Designing a nanobody against a sigma-70 family sigma factor

The target is a sigma-70 family RNA polymerase sigma factor from Bryobacterales.

Target sequence: MTTDFQSFYQQHSQTVFRTALRVTGNPADAEDVLQTVFMRLLKSDQRDNPRFAAEAYLRRAATNASIDIIRRRNSQNETSLELGRERAGPESTAFLKQRLREALSKIPPQDAELFCLKHLEGLSYEELSEQFGIERGTVASRLHRIRHTLQFEIAK

Starting nanobody, numbered sequentially along the chain: QVQLVESGGGLVQAGGSLRLSCAVSGRTLRIVMSGWFRQAPGKEREFVATIFRRGGGTLYADSVKGRFTISRDTAKNMVFLQMNSLKIEDTALYYCAVFVIEYDDDDYSPTIKFYWGQGTQVTVSS

All structures and binding outcomes here are computed predictions, not measurements.

1. Q: In the binder's CDR3, Ile101 rests against the target's Phe17 and Glu31. Is Ile101→Phe predicted to be neutral for binding?

A: No, it is predicted to be detrimental, and the starting design remains the baseline. The candidate has no reliable docked position. A rigid ring may be too bulky for the space beside the target's Phe17.

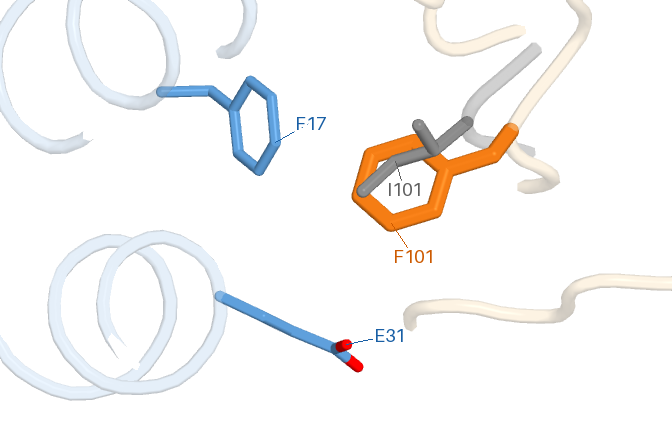
Ile101→Phe beside the target's Phe17 and Glu31, with the old side chain gray, the new one orange and target residues blue. These views use one predicted model apiece and draw its polar contacts as dashes; a bond that most other predictions lack is treated as absent in the text.

2. Q: The binder's Arg30 (CDR1) forms a salt bridge with the target's Glu31. In CDR3, Ile101 touches target Phe17 and Glu31, while Pro110 lies against Phe17 and Leu21 and makes a backbone hydrogen bond to Gln14. Is Arg30→Lys + Ile101→Tyr + Pro110→Leu expected to bind more tightly than the baseline?

A: No, less tightly by prediction, so the baseline stays. No dependable complex emerges. Another ring at 101 is a plausible culprit, but the three substitutions cannot be judged separately.

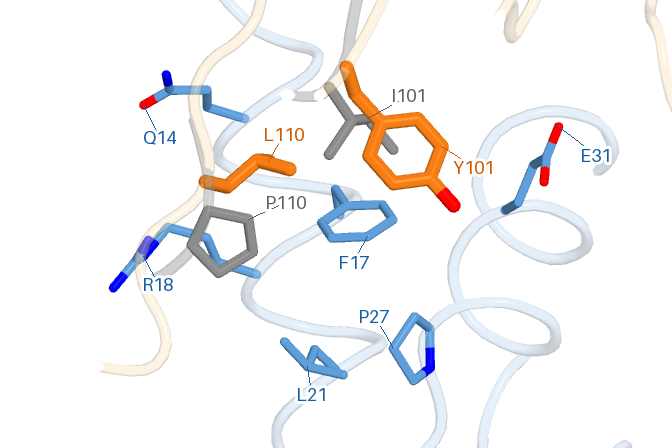
Pro110→Leu and Ile101→Tyr with the target's Gln14, Phe17, Arg18, Leu21, Pro27 and Glu31.

3. Q: Arg54, in the binder's CDR2, lies against the target's Asp32, forms a salt bridge with it and makes a backbone hydrogen bond to Gln35. How would you categorise the predicted effect of Arg54→Asn: affinity-enhancing, affinity-reducing or affinity-neutral?

A: Affinity-reducing, as modelled, and it is dropped. Asparagine is shorter and uncharged, but the candidate's placement is too uncertain to show whether either property is responsible.

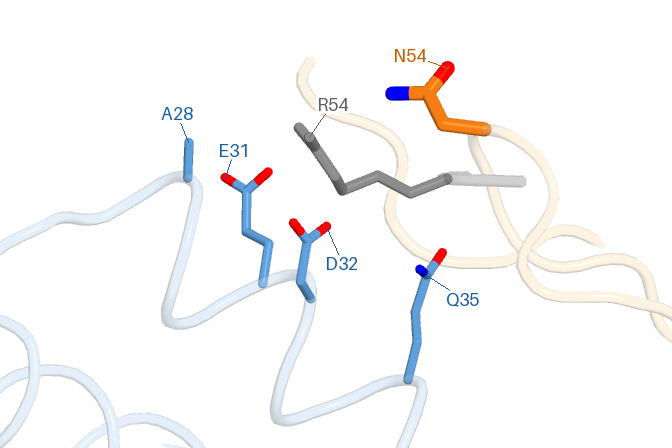
Arg54→Asn with the target's Ala28, Glu31, Asp32 and Gln35.

4. Q: Arg54→Val replaces the same binder arginine, the partner of the target's Asp32 and Gln35. Before it goes on the order sheet, is it predicted to hurt binding?

A: No, it is predicted to be essentially neutral, and the baseline is unchanged. Val54 keeps the backbone hydrogen bond to Gln35 and loses the contact with Asp32. The salt bridge therefore seems dispensable here, so lost charge alone cannot explain the asparagine result.

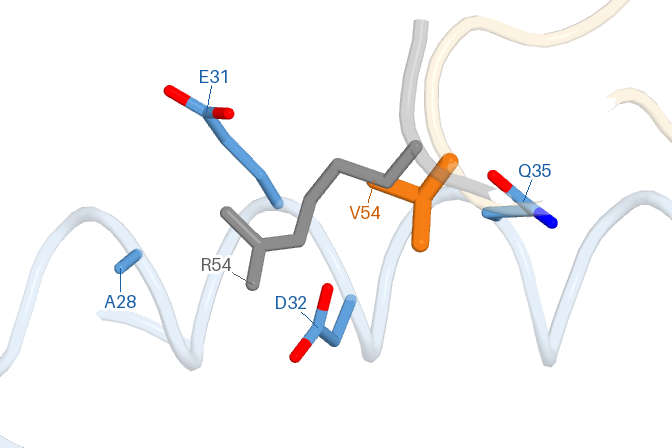
Arg54→Val with the target's Ala28, Glu31, Asp32 and Gln35.

5. Q: Back in CDR3, the binder's Ile101 touches the target's Phe17 and Glu31. Is Ile101→Met a neutral change as far as predicted binding goes?

A: Yes, about neutral in the prediction, and Ile101 stays. Met101 still meets Phe17, though no longer Glu31. A flexible nonpolar chain can probably adapt to a space that a ring cannot.

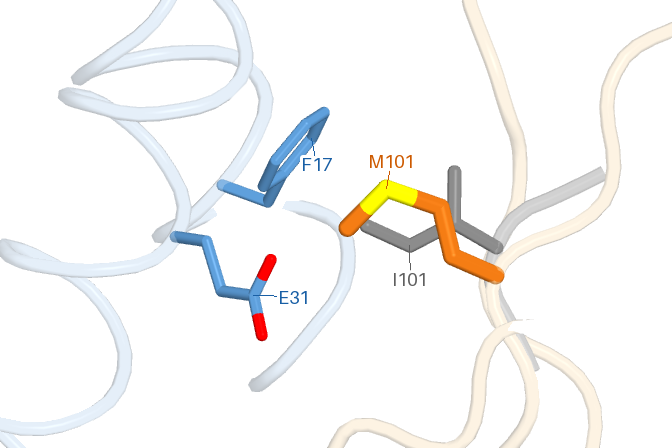
Ile101→Met beside the target's Phe17 and Glu31.

6. Q: The binder's Phe52, in CDR2, sits against the target's Gln35 and Met39. Is the Phe52→Lys candidate predicted to bind more tightly than the baseline?

A: No, about as tightly in the model, and it is not adopted. Lys52 retains only Gln35, and the nanobody shifts. Binder Phe47 reaches target Leu42, while binder Tyr103 and Ser109 hydrogen-bond to Glu31 and Arg18, respectively. Binder Met33, Phe37 and Arg54 lose their packing against target Phe5, Gln6 and Asp32, respectively. The gains and losses may roughly cancel.

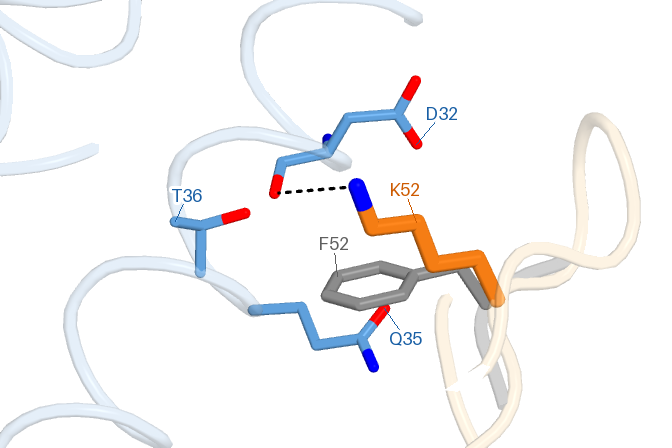
Phe52→Lys with the target's Asp32, Gln35 and Thr36, the old binder overlaid on the new pose.

7. Q: Ile112, in the binder's CDR3, contacts the target's Ser13 and Phe17 and makes a backbone hydrogen bond to Gln14. Would you categorise Ile112→Val as predicted to enhance affinity, reduce it or leave it alone?

A: It is predicted to enhance affinity, and it becomes the baseline. Val112 keeps those contacts, adds a backbone hydrogen bond to Gln10, and also nestles against Gln14 and Leu34. The slightly smaller side chain probably lets the loop sit closer to the target helix.

The whole nanobody shifts too. Its framework residues Phe37 and Arg45 meet target Phe5, and Phe47 meets Leu42. Binder Met33 leaves target Phe5 and Tyr9, and Phe37 leaves Gln6.

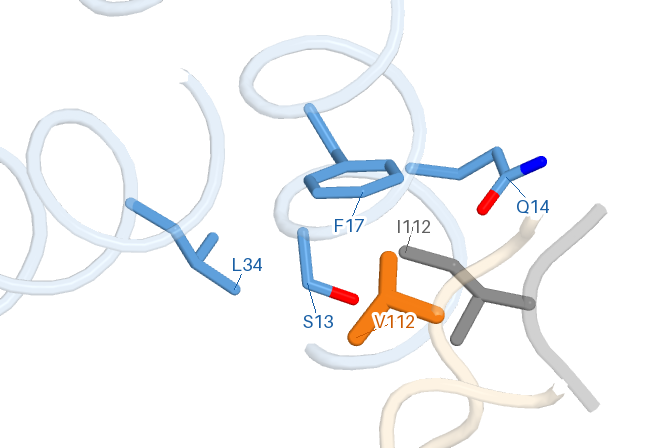
Ile112→Val with the target's Ser13, Gln14, Phe17 and Leu34.

8. Q: The binder's Met33, in CDR1, now only grazes the target's Leu42. Before Met33→Arg is ordered, should we expect it to hurt binding?

A: Yes, predicted binding suffers badly, and Met33 stays. The model finds no convincing way to dock the candidate. Although the methionine touches little, it lies near a nonpolar part of the target, where burying a charge would probably be costly.

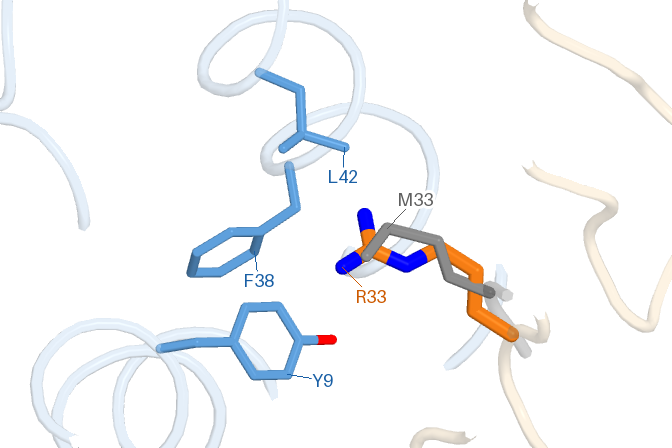
Met33→Arg with the target's Tyr9, Phe38 and Leu42.

9. Q: In this baseline, the binder's Arg54 keeps its packing and salt bridge with the target's Asp32 and its backbone hydrogen bond to Gln35, but also lies near the like charge of target Arg72. Is Arg54→Ser predicted to be neutral?

A: No, it is predicted to be strongly detrimental and is discarded. No reliable arrangement emerges, despite the removal of a possible repulsion. Valine was tolerated on the earlier baseline, so small polar residues may suit this position poorly, though the contacts do not explain why.

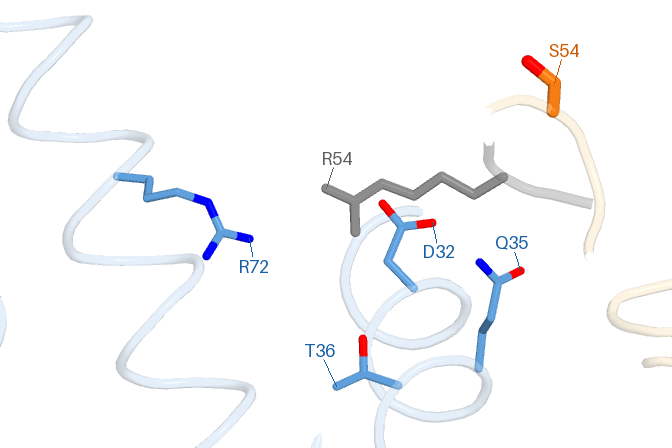
Arg54→Ser with the target's Asp32, Gln35, Thr36 and Arg72.

10. Q: Phe99, in the binder's CDR3, presses against the target's Tyr9, Ser13 and Phe38. Does the model have Phe99→Leu binding more tightly than the baseline?

A: Yes, more tightly by prediction, and this is the new baseline, carrying Val112 and Leu99. Leu99 touches target Ser13 and Leu34. Binder Met33 and Phe114 both reach Phe38, with Phe114 also gaining Ser13 and leaving Phe5 and Gln6. Removing the ring seems to make room for neighbouring side chains while keeping the site nonpolar.

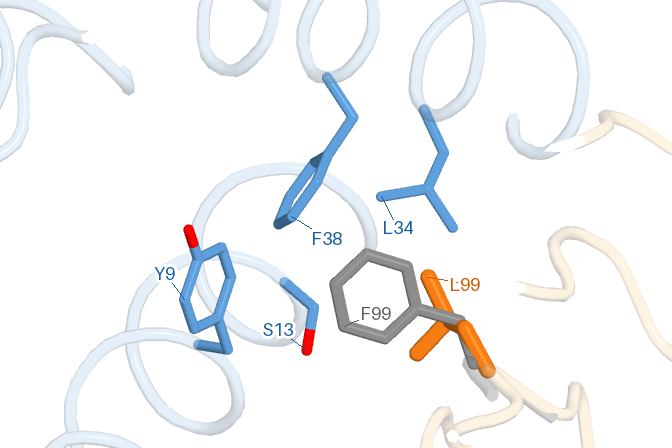
Phe99→Leu with the target's Tyr9, Ser13, Leu34 and Phe38.

11. Q: The binder's Met33 now rests on the target's Phe38. In this setting, is the predicted category of Met33→Arg affinity-enhancing, affinity-reducing or affinity-neutral?

A: Strongly affinity-reducing, as computed, so the baseline holds. Again the complex cannot be placed with confidence. Arginine can pair with aromatic rings, but here that apparently does not repay the cost of putting a charge in a greasy patch.

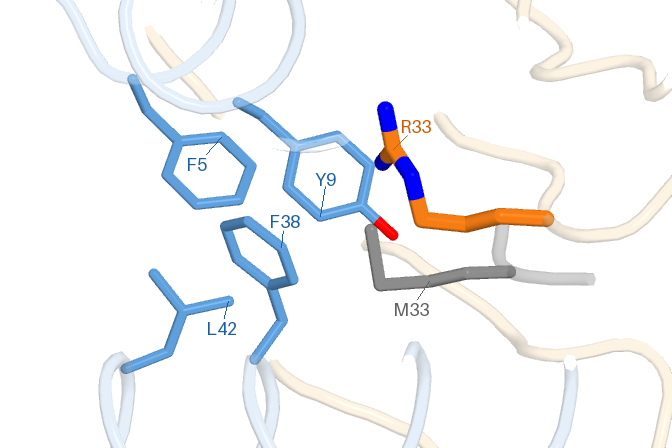
Met33→Arg with the target's Phe5, Tyr9, Phe38 and Leu42.

12. Q: The binder's Arg30 forms a salt bridge with the target's Glu31, Ile101 touches Phe17 and Glu31, and Tyr103 in CDR3 brushes Pro27. Before Arg30→Asn + Ile101→Leu + Tyr103→Thr goes on the order sheet, is it predicted to hurt binding?

A: No, it is actually predicted to help, and all three substitutions join the baseline. Leu101 stays against Phe17, while neither Asn30 nor Thr103 makes a lasting target contact. The Arg30 salt bridge appears expendable in this combination. The contacts do not explain the gain, and no single substitution can take the credit.

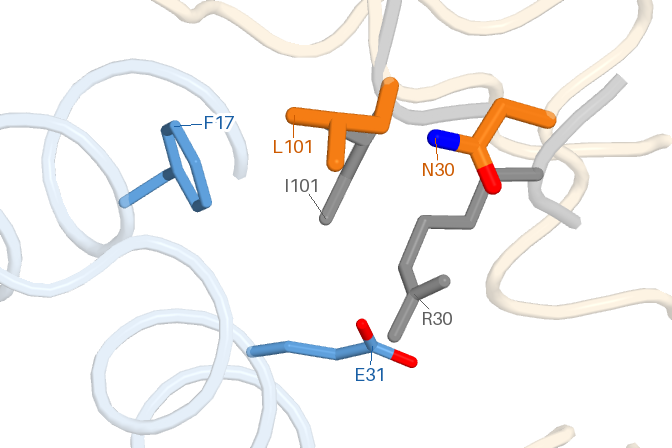
Ile101→Leu and Arg30→Asn with the target's Phe17 and Glu31.

13. Q: The binder's Met33 lies on the target's Phe38. In CDR3, Ser109 has no consistent partner, and Thr111 skims target Gln14, Phe17 and Arg18. Is Met33→Arg + Ser109→Glu + Thr111→Ser neutral for predicted binding?

A: No, it is predicted to be detrimental, and none of it is kept. Arg33 makes only glancing contact with target Ser13, Phe38 and Leu42, as Glu109 does with Arg18 and Leu21. Ser111 skims the same residues as before.

Binder Val112 gains a backbone hydrogen bond to Gln14, but binder Thr50, Phe52 and Leu99 lose their hold on Leu42, Met39 and Leu34, respectively. Arg33 is the likeliest cause of this loosened nonpolar packing, given its earlier results.

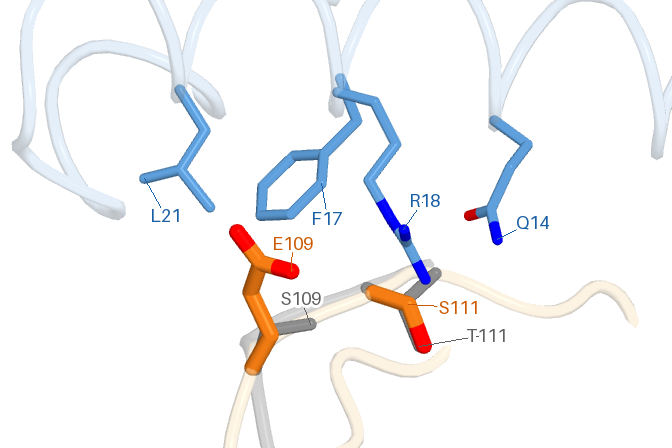
Thr111→Ser and Ser109→Glu with the target's Gln14, Phe17, Arg18 and Leu21.

14. Q: The binder's Thr111 lightly touches the target's Gln14, Phe17 and Arg18. Is Thr111→Ser alone expected to bind more tightly than the baseline?

A: No, it is expected to bind about as tightly, so Thr111 stays. Ser111 still brushes Phe17 and Arg18. The lost methyl group seems to matter little, which suggests that the previous candidate's decline comes from its other substitutions.

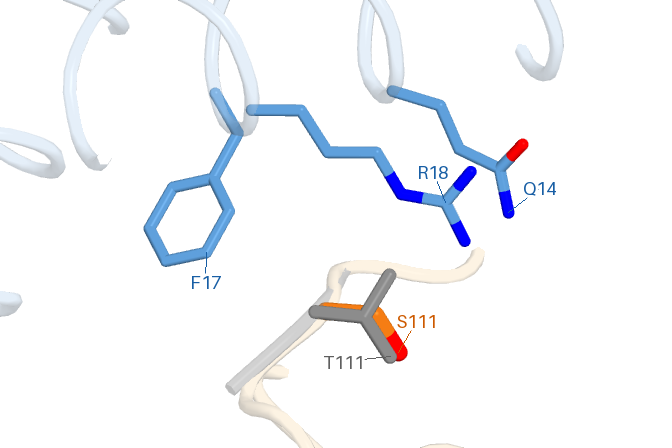
Thr111→Ser with the target's Gln14, Phe17 and Arg18.

15. Q: Phe114, in the binder's CDR3, fits against the target's Tyr9, Ser13 and Phe38 and makes a backbone hydrogen bond to Gln10. Does the prediction for Phe114→Lys count as affinity-enhancing, affinity-reducing or affinity-neutral?

A: Affinity-reducing, in the model, and Phe114 is retained. Lys114 touches only Gln10, hydrogen-bonding to its backbone, and the nanobody moves. Binder Met33 gains target Tyr9, and Phe37 and Arg45 gain Gln6. However, Arg45 leaves Phe5, Thr50 leaves Leu42 and Leu99 leaves Leu34. The ring probably anchors the binder between the target's aromatic residues in a way lysine cannot.

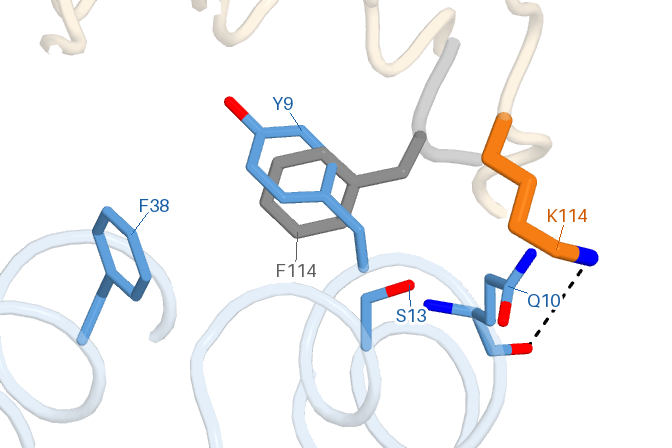
Phe114→Lys with the target's Tyr9, Gln10, Ser13 and Phe38.

16. Q: The binder's Phe52 lies against the target's Gln35 and Met39. Before we order Phe52→Trp, is it predicted to hurt binding?

A: No, the prediction is essentially neutral, and the baseline stands. Trp52 keeps both contacts and extends to target Leu34 and Phe38. Binder Thr111 gains a hydrogen bond to Gln14, but Met33 loses Phe38. The larger ring may simply take over packing that the methionine supplied.

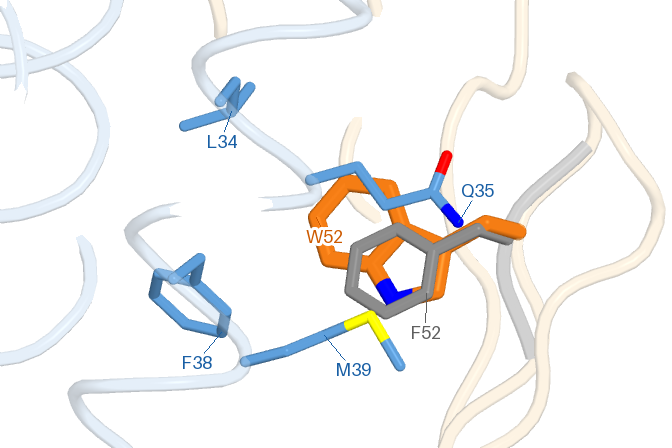
Phe52→Trp with the target's Leu34, Gln35, Phe38 and Met39.

17. Q: The binder's Arg54 lies against the target's Glu31 and Asp32, forming a salt bridge with the latter. Pro110 covers target Phe17, Leu21 and Pro27, while Phe114 contacts Tyr9, Ser13 and Phe38 and makes a backbone hydrogen bond to Gln10. Is Arg54→Glu + Pro110→Leu + Phe114→Leu predicted to be neutral?

A: No, it is predicted to be strongly detrimental, and the baseline stays. No trustworthy complex is found. Glu54 would face two acidic residues, Leu110 would give up proline's rigidity, and Leu114 would remove an aromatic ring. Any of these could contribute.

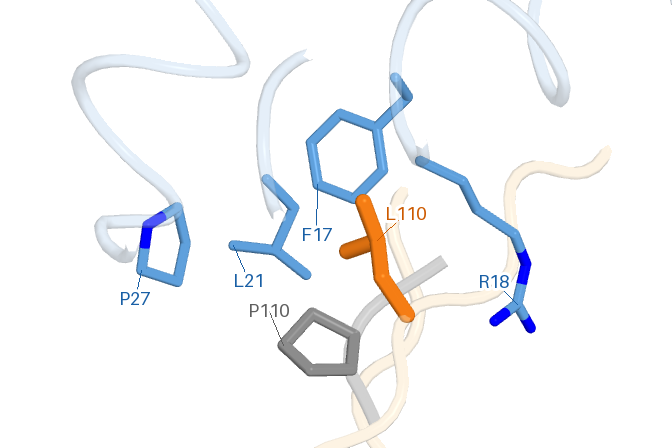
Pro110→Leu with the target's Phe17, Arg18, Leu21 and Pro27, the candidate overlaid on the earlier design's pose.

The best design overall is candidate 12, which differs from the start by Arg30→Asn + Phe99→Leu + Ile101→Leu + Tyr103→Thr + Ile112→Val. Its predicted binding is far better than the starting design's, though its modelled interface is only moderately confident.

Final sequence: QVQLVESGGGLVQAGGSLRLSCAVSGRTLNIVMSGWFRQAPGKEREFVATIFRRGGGTLYADSVKGRFTISRDTAKNMVFLQMNSLKIEDTALYYCAVLVLETDDDDYSPTVKFYWGQGTQVTVSS

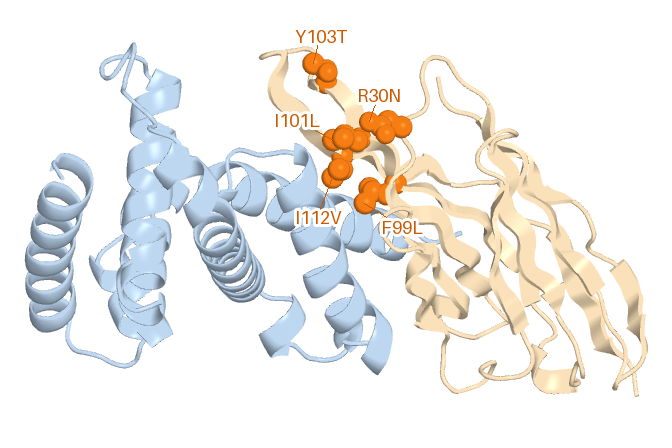
The whole final complex, with the target pale blue, the binder pale orange and the side chains that differ from the start as orange spheres.

For this target, the predictions favor a close, largely nonpolar fit across a helical surface. CDR3 carries much of it, with compact aliphatic side chains: Leu99 against target Ser13 and Leu34, Leu101 against Phe17, and Val112 against Ser13, Gln14 and Phe17. Binder Pro110 covers target Phe17, Leu21 and Pro27, although it was never changed alone.

The predictions also favor keeping the ring of Phe114 against target Tyr9 and Phe38, and the nonpolar Met33 beside Phe38. Around this core, binder Phe37, Arg45 and Trp116 cover target Phe5, while Phe47, Thr50 and Leu59 meet Leu42, all untested by substitution. Position 52 is more permissive, accepting lysine or tryptophan without predicted gain.

At the target's acidic Glu31 and Asp32, the binder keeps salt bridges from Arg53 and Arg54. Even so, valine was tolerated at 54 in the starting design, and Arg30 could go as part of a combination. The predictions argue against an aromatic ring at 101, arginine at 33, lysine at 114, and asparagine or serine at 54, with glutamate there also suspect.